The target was an antirestriction protein from Burkholderia: MIAANSAEQRDINARLVGTAQRSRFLVDLFGTRLSIAGEARVFGCARRLSTDYTGGYWNFYRLPNGSGYLAPEVPPASGKFDVCIAANSYEGSVSADAFGIIVTSYVLNGLVFDLAQRRLDCDVLADKYHALVNYAKQHDERIEILRAID

The starting nanobody, numbered sequentially like the target, was: QVQLQESGGGLVQAGGSLRLSCAASGRTDLIFLMGWFRQAPGKEREFVAAIKWSSGRTYDADSVKGRFAISRDNAKNTVYLQMNSLKPEDTAVYYCAAGAGFFGYSTAERYNYWGQGTQVTVSS

Folding the sequences together gives this model.
Amino acid sequence: MIAANSAEQRDINARLVGTAQRSRFLVDLFGTRLSIAGEARVFGCARRLSTDYTGGYWNFYRLPNGSGYLAPEVPPASGKFDVCIAANSYEGSVSADAFGIIVTSYVLNGLVFDLAQRRLDCDVLADKYHALVNYAKQHDERIEILRAID
Amino acid sequence: QVQLQESGGGLVQAGGSLRLSCAASGRTDLIFLMGWFRQAPGKEREFVAAIKWSSGRTYDADSVKGRFAISRDNAKNTVYLQMNSLKPEDTAVYYCAAGAGFFGYSTAERYNYWGQGTQVTVSS
Repeated sequence: MIAANSAEQRDINARLVGTAQRSRFLVDLFGTRLSIAGEARVFGCARRLSTDYTGGYWNFYRLPNGSGYLAPEVPPASGKFDVCIAANSYEGSVSADAFGIIVTSYVLNGLVFDLAQRRLDCDVLADKYHALVNYAKQHDERIEILRAID
Repeated sequence: QVQLQESGGGLVQAGGSLRLSCAASGRTDLIFLMGWFRQAPGKEREFVAAIKWSSGRTYDADSVKGRFAISRDNAKNTVYLQMNSLKPEDTAVYYCAAGAGFFGYSTAERYNYWGQGTQVTVSS
């Protein structure tokens, strides 16, 4: 047997965006025209999906595949966000990181829907969404994330 | 962006079966939902069935539960509506629809792309 798998066990990690790069990140993720609206939708979606969310600072993360997400820096006192999504009957508890991935996925999908409804180009946002979901499939909390966004 | 083409409609006797097809083309990775709606003369468009594209989870309207089944062929970007035990009240134009959003599988306004419709007529 050739040891074909010996060379490539690599850490594939989200990379924290530095303070000076946050505006650039939002433009890269949502596009120039939607960067402000996209960020505002993240906070609104967080409030809709979990009563545990009460505001606070969000970290921004770049992914090696070119997508990204936002996530709360500090979890609730319990350590997890309880998430309830009536539309697909999901209920679960997730880390701040997984919560951010779920929220960001919903916002990207919502923007894709809005652009598609107006017959506007949504290709880049759709690519960002799919790349984020591909990252989520390798996450420690992949089962909860994938159930939440189903 | 996404184009939908229905086929398989026609005239059938009560108790019979038909299978509708809907082929999607274009930017099909925008599709998160596929569904069938129907509209009889003088009535509002009515939800029939839907399937979530990634998971394959299906939903049926109560009026067709147990008689109609939605399915998909991943390789062909095609959805089907198998219609069994057809009744005269199933007579309608059947529309295929695709949605770019996660939500609202039974709500026509949540579907961004629509086919032209195919007539199904069930005679007694």

All structures and outcomes here came from computational prediction and may not reflect real binding.

## Mutant 1: L30W/K52R

In the binder, CDR1 Leu30 lay against target Cys122, while CDR2 Lys52 packed on target Asp150 and hydrogen-bonded to its backbone. Predicted affinity declined sharply from the starting design, which remained the incumbent. No reliable pose emerged; either larger side chain may have crowded its site.

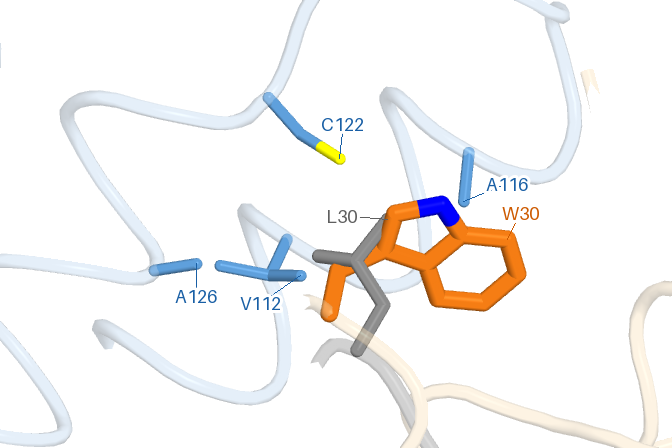
L30W near target Val112, Ala116, Cys122 and Ala126, with the old side chain gray, the new one orange and target residues blue. Dashes in these pictures mark polar contacts in a single prediction; the text goes by what most predictions agree on, which may be fewer bonds.

## Mutant 2: G101A/R110D

In CDR3, Gly101 grazed target Asn109 and Phe113, and Arg110 rested on Phe113. The verdict was a roughly equivalent predicted binder, so the incumbent stayed. Ala101 and binder Ala100 now packed on that ring while Asp110 hardly reached it, so gains and losses may have cancelled.

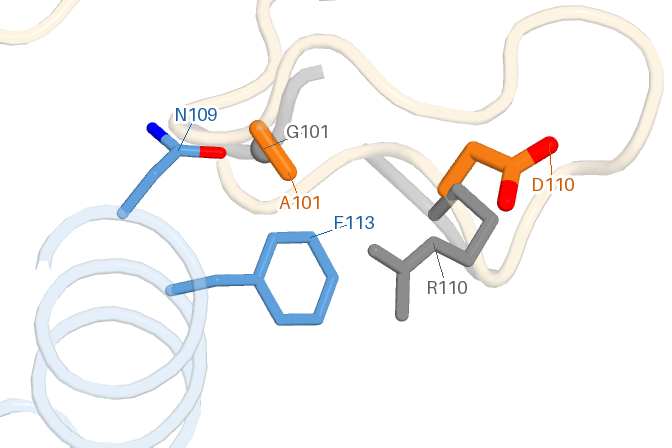
G101A/R110D with target Asn109 and Phe113.

## Mutant 3: G101V

Valine replaced the same glycine beside target Asn109 and Phe113. This lowered predicted affinity greatly and left no credible pose. Branching next to the backbone perhaps restricted the loop in a way alanine had not.

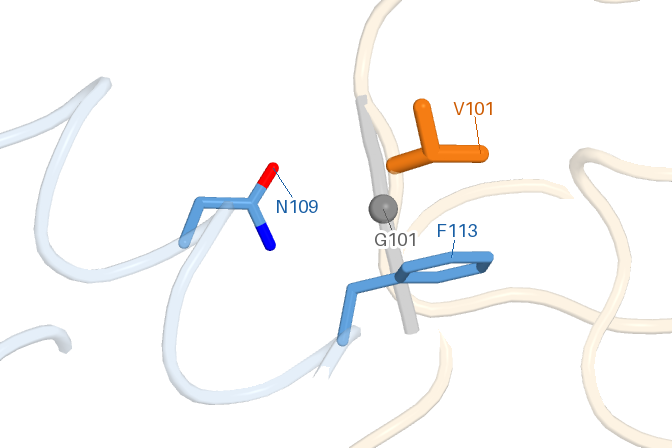
G101V beside target Asn109 and Phe113.

## Mutant 4: S54T/R110Y/Y111K

Binder Ser54 brushed target Asp150, Arg110 leaned on target Phe113, and Tyr111 skimmed target Gln117. Modelled affinity fell far below the incumbent's. With three edits and no dependable pose, the cause could not be assigned.

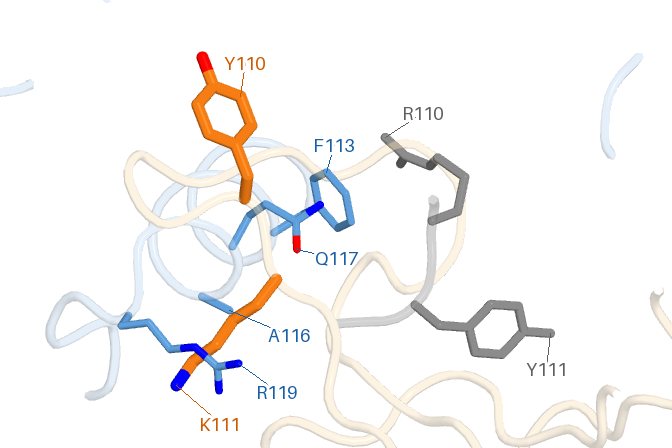
R110Y/Y111K laid onto the earlier design's pose, with target Phe113, Ala116, Gln117 and Arg119.

## Mutant 5: R110Y

Here the arginine on target Phe113 became tyrosine alone. The prediction was an improved binder, which became the incumbent. Tyr110 made only glancing contact, but binder Phe103 moved from target Ala87 and Tyr106 onto Phe113, and binder Phe102 gained target Asp150. The benefit may therefore have come from CDR3 resettling, and the previous mutant's loss probably involved S54T or Y111K.

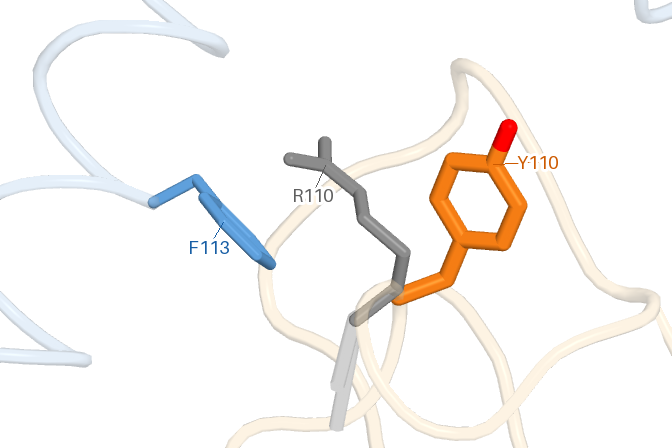
R110Y next to target Phe113.

## Mutant 6: D29S/F102L

Binder Asp29 made a backbone hydrogen bond to target His130 but sat near the like-charged target Asp127. Binder Phe102 touched target Tyr106, Asn109, Tyr129, Ile149 and Asp150. Together the edits raised predicted affinity, and both were carried forward.

Ser29 kept the backbone bond without the repulsion. Leu102 gave up Ile149 and Asp150 but retained the rest, including a backbone bond to Asn109. Binder Phe103 returned to target Ala87 and Tyr106, and binder Glu109 regained a backbone bond to target Gln117. Charge relief was a plausible reason, though neither edit was tested alone.

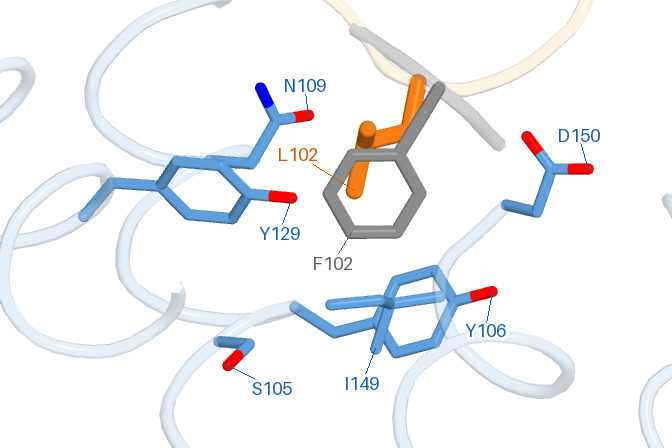
F102L among target Tyr106, Asn109, Tyr129, Ile149 and Asp150.

## Mutant 7: F32Y/N112F

Binder Phe32 packed against target Tyr129 and His130. Binder Asn112 touched target Phe113 and Ala116, hydrogen-bonded to Gln117, and made a backbone bond to Arg119. Computed affinity dropped steeply, and the pose became uncertain. Phenylalanine could not supply the amide's hydrogen bond, and the new hydroxyl at 32 may also have fitted poorly.

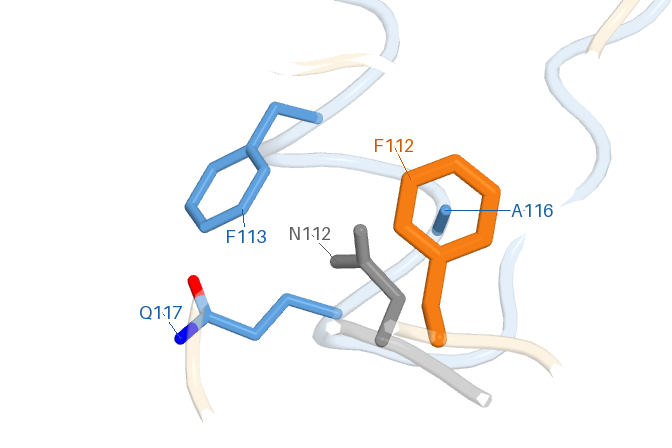
N112F with target Phe113, Ala116 and Gln117.

## Mutant 8: R57D/Y113I

CDR2 Arg57 formed a salt bridge with target Asp150, and CDR3 Tyr113 lay against target Arg119. The verdict was a badly impaired predicted binder with no trustworthy pose. Charge reversal presumably turned attraction into repulsion, although losing the tyrosine could have contributed.

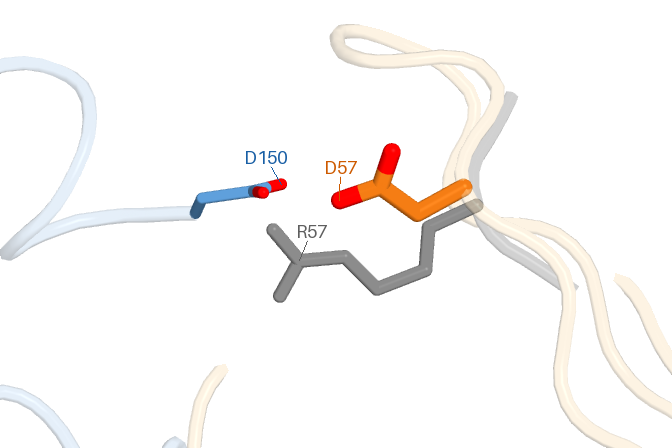
R57D near target Asp150.

## Mutant 9: R27H/A100D/Y111N

Binder Arg27 paired with target Asp123, the backbone of binder Ala100 bonded to target Asn109, and binder Tyr111 just reached target Gln117. These edits cut expected affinity heavily, leaving the pose unresolved. Histidine probably weakened the salt bridge, and aspartate may have been costly to bury beside the target's hydrophobic helix face.

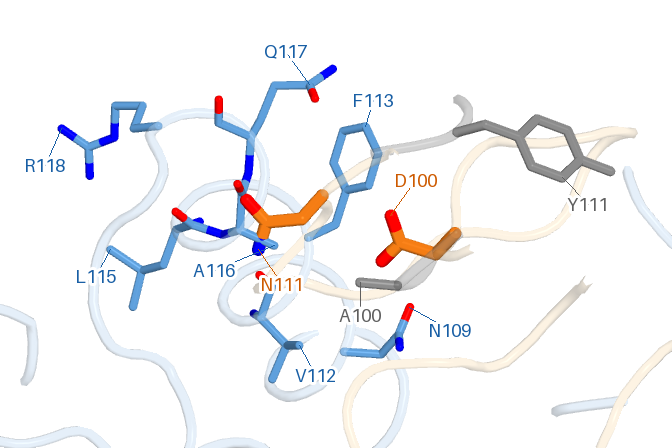
A100D/Y111N laid onto the earlier design's pose, with target Asn109, Val112, Phe113 and Gln117.

## Mutant 10: G101N

Binder Gly101 still barely met target Asn109 and Phe113. With asparagine there, predicted affinity hardly departed from the incumbent's, and the edit was not kept. Asn101 and binder Phe103 gained Phe113, but Phe103 left target Ala87 and Tyr106, and the backbone bond to target Gln117 disappeared. It looked like an even trade, and suggested that valine's problem was shape more than size.

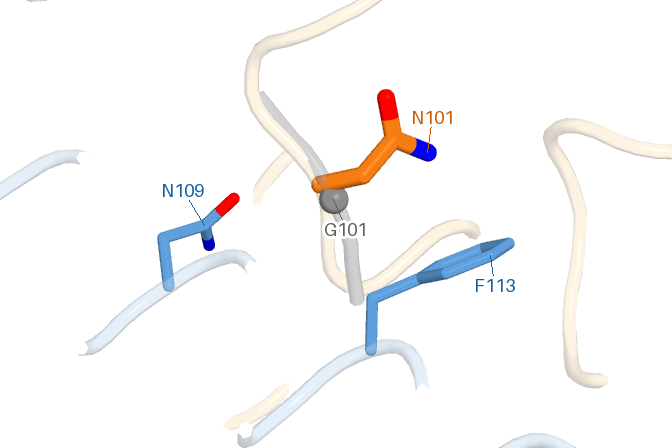
G101N beside target Asn109 and Phe113.

## Mutant 11: I31T/L33I/N112Q

Binder Ile31 and Leu33 had no steady target contact, whereas Asn112 engaged target Phe113, Ala116, Gln117 and Arg119. The model gave an essentially equivalent binder, and the incumbent stood. Positions 31 and 33 stayed out of contact. Gln112 preserved the Gln117 hydrogen bond and added packing there, perhaps offsetting lost contacts with target Arg119 and Leu120.

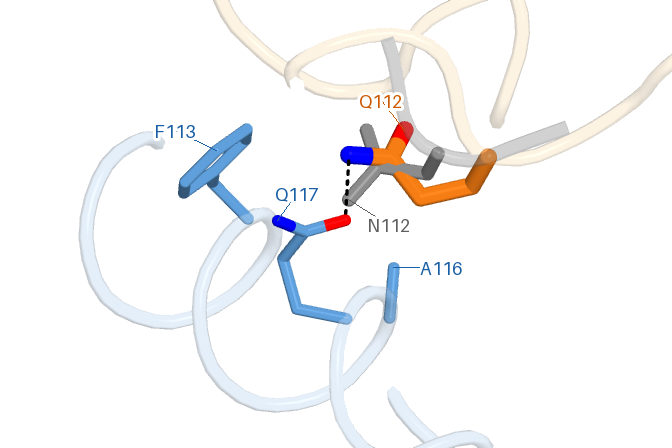
N112Q with target Phe113, Ala116 and Gln117.

## Mutant 12: A100S/G101L/N112E

Binder Ala100 and Gly101 lay by target Asn109, and Asn112 hydrogen-bonded to target Gln117. The combination greatly lowered predicted affinity. Ser100 kept its backbone bond and Leu101 reached target Phe113, but binder Tyr110 lost that ring, and Glu112 packed without bonding to Gln117. A carboxylate may have been a poor substitute for the amide, though the edits were not separated.

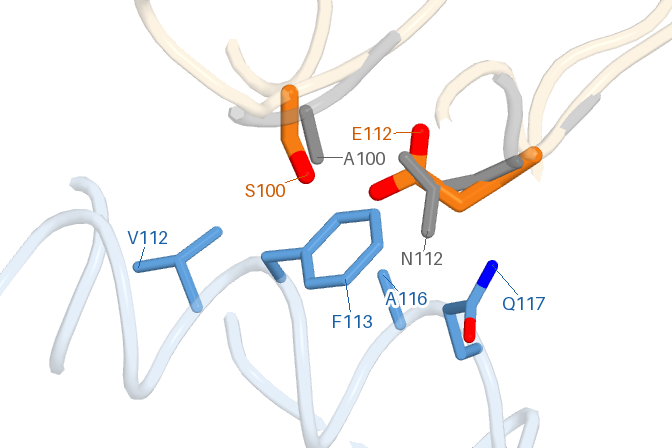
N112E/A100S with target Val112, Phe113, Ala116 and Gln117.

## Mutant 13: L30V/G101Y

Binder Leu30 rested on target Cys122, and Gly101 lightly touched target Asn109 and Phe113. Modelled affinity showed a large decline. Val30 kept Cys122, Tyr101 packed on Phe113, and binder Ala100 gained target Val112 and Phe113, while binder Leu102 lost target Tyr106. The bulky ring may have displaced the loop, but the contacts did not explain so large a loss.

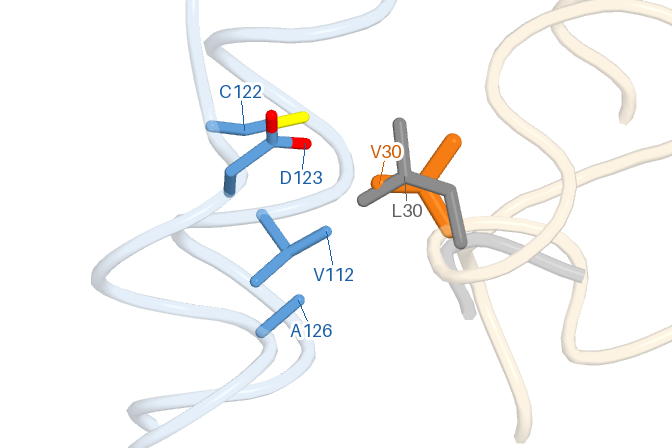
L30V among target Val112, Cys122, Asp123 and Ala126.

## Mutant 14: G99L/Y110R/N112Q

Binder Gly99 had no steady contact, Tyr110 by now packed on target Phe113, and Asn112 held target Gln117 and its neighbours. The verdict was an improved predicted binder, and all three edits entered the incumbent.

Leu99 and the restored Arg110 both packed on Phe113. Gln112 left that ring but kept target Ala116 and Gln117. Contacts with target Arg119 and Leu120 were lost, as was binder Ala100's bond to target Asn109. Since N112Q had appeared in a neutral mutant, leucine covering the aromatic ring was an attractive explanation, though unproven.

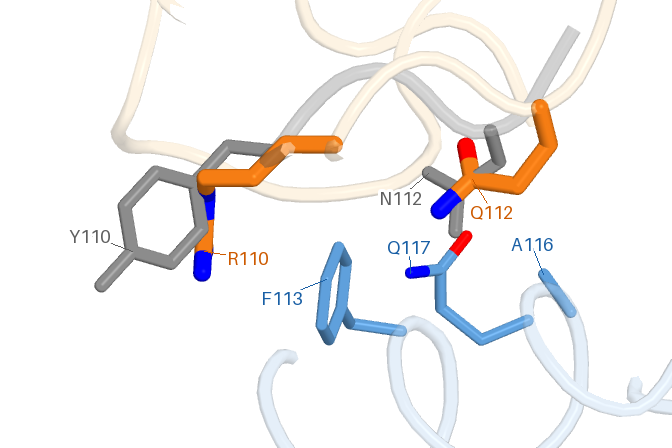
N112Q/Y110R with target Phe113, Ala116 and Gln117.

## Mutant 15: E109Q/Q112W

Binder Glu109 and Gln112 both hydrogen-bonded to target Gln117, the former through its backbone. Changing them reduced predicted affinity drastically, and no convincing pose remained. Glutamine could in principle have kept a backbone bond, so suspicion fell on tryptophan, echoing the earlier mutant with phenylalanine at 112.

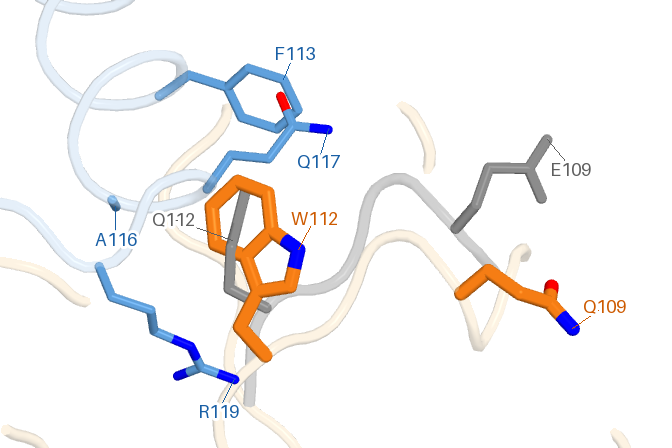
Q112W/E109Q near target Phe113, Ala116, Gln117 and Arg119.

## Mutant 16: F32L/L102M/Y113R

Binder Phe32 packed on target Asn109, Tyr129 and His130, Leu102 held target Asn109, and Tyr113 brushed target Ala116. Computed affinity fell far short of the incumbent's, without a reliable pose. Removing the ring at 32 may have spoiled its aromatic packing, but the other edits could have shared responsibility.

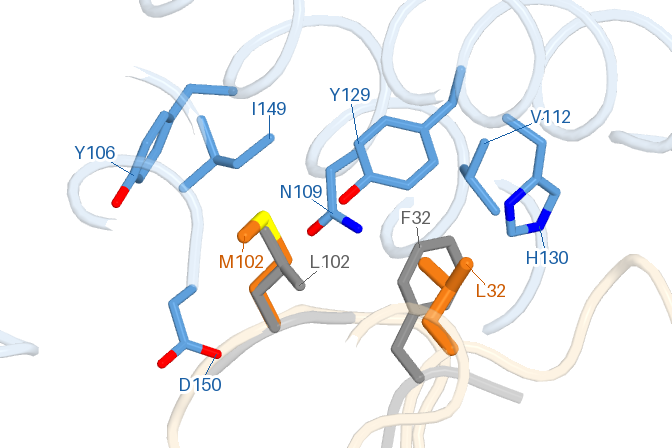
L102M/F32L with target Tyr106, Asn109, Tyr129 and His130.

## Mutant 17: S55A/R57M/R110Y

Binder Ser55 hydrogen-bonded to target Asp150, Arg57 now only skimmed target Asn88 and Asp150, and Arg110 lay on target Phe113. The prediction was a severely impaired binder. Tyr110 still packed on Phe113, but Ala55 and Met57 scarcely touched Asp150. As R110Y had helped earlier, stripping a hydroxyl and a positive charge from around that aspartate seemed the likelier cause.

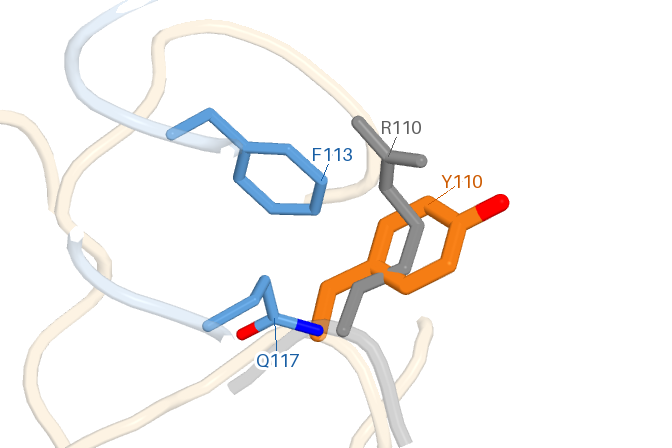
R110Y with target Phe113 and Gln117.

## Mutant 18: S29Q/K52N/R110L

Binder Ser29 and Lys52 bonded to target His130 and Asp150 respectively, and Arg110 packed on target Phe113. The edits lowered expected affinity by a wide margin. Gln29 and Leu110 preserved their contacts, and Asn52 hydrogen-bonded to Asp150. However, lysine's charge and packing were gone, along with binder Glu109's bond to target Gln117, and either loss might have mattered.

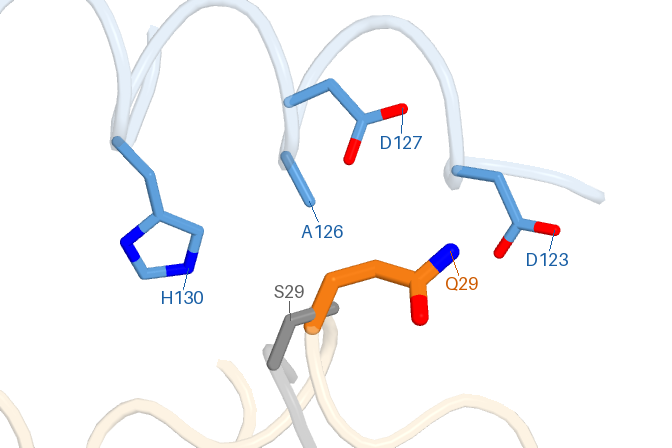
S29Q near target Asp123, Ala126, Asp127 and His130.

## What the predictions favored

The best design was mutant 14, which differed from the start by D29S/G99L/F102L/N112Q and had a confidently modelled interface and far better predicted binding: QVQLQESGGGLVQAGGSLRLSCAASGRTSLIFLMGWFRQAPGKEREFVAAIKWSSGRTYDADSVKGRFAISRDNAKNTVYLQMNSLKPEDTAVYYCAALAGLFGYSTAERYQYWGQGTQVTVSS

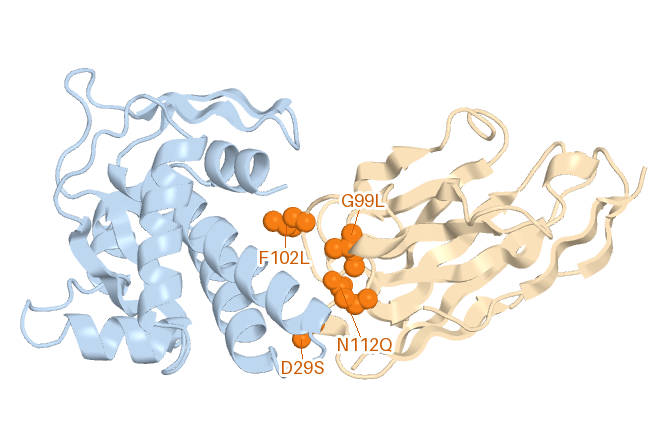
The final complex, with the target pale blue, the binder pale orange and side chains differing from the start as orange spheres.

The predictions favored hydrophobic CDR3 packing along the target helix, with binder Leu99 on Phe113, Leu102 on Asn109, Phe103 on Tyr106 and nearby Ala87, and arginine or tyrosine at 110 beside Phe113. An amide at binder 112 suited target Gln117, supported by the backbone of binder Glu109.

In CDR1, the preferred set was Arg27 against target Asp123, neutral Ser29 near Asp127 and His130, Leu30 on Cys122, and Phe32 against Tyr129 and His130. Target Asp150 was best served by the polar and basic CDR2 residues Lys52, Ser55 and Arg57.

Valine at binder 101 was clearly disfavored, whereas glycine, alanine and asparagine were tolerated. On weaker evidence from combined edits, the predictions also argued against bulk at 101, aromatics or acid at 112, and acids facing the target's aspartates. Extra contact with target Phe113 was not by itself enough to improve predicted binding.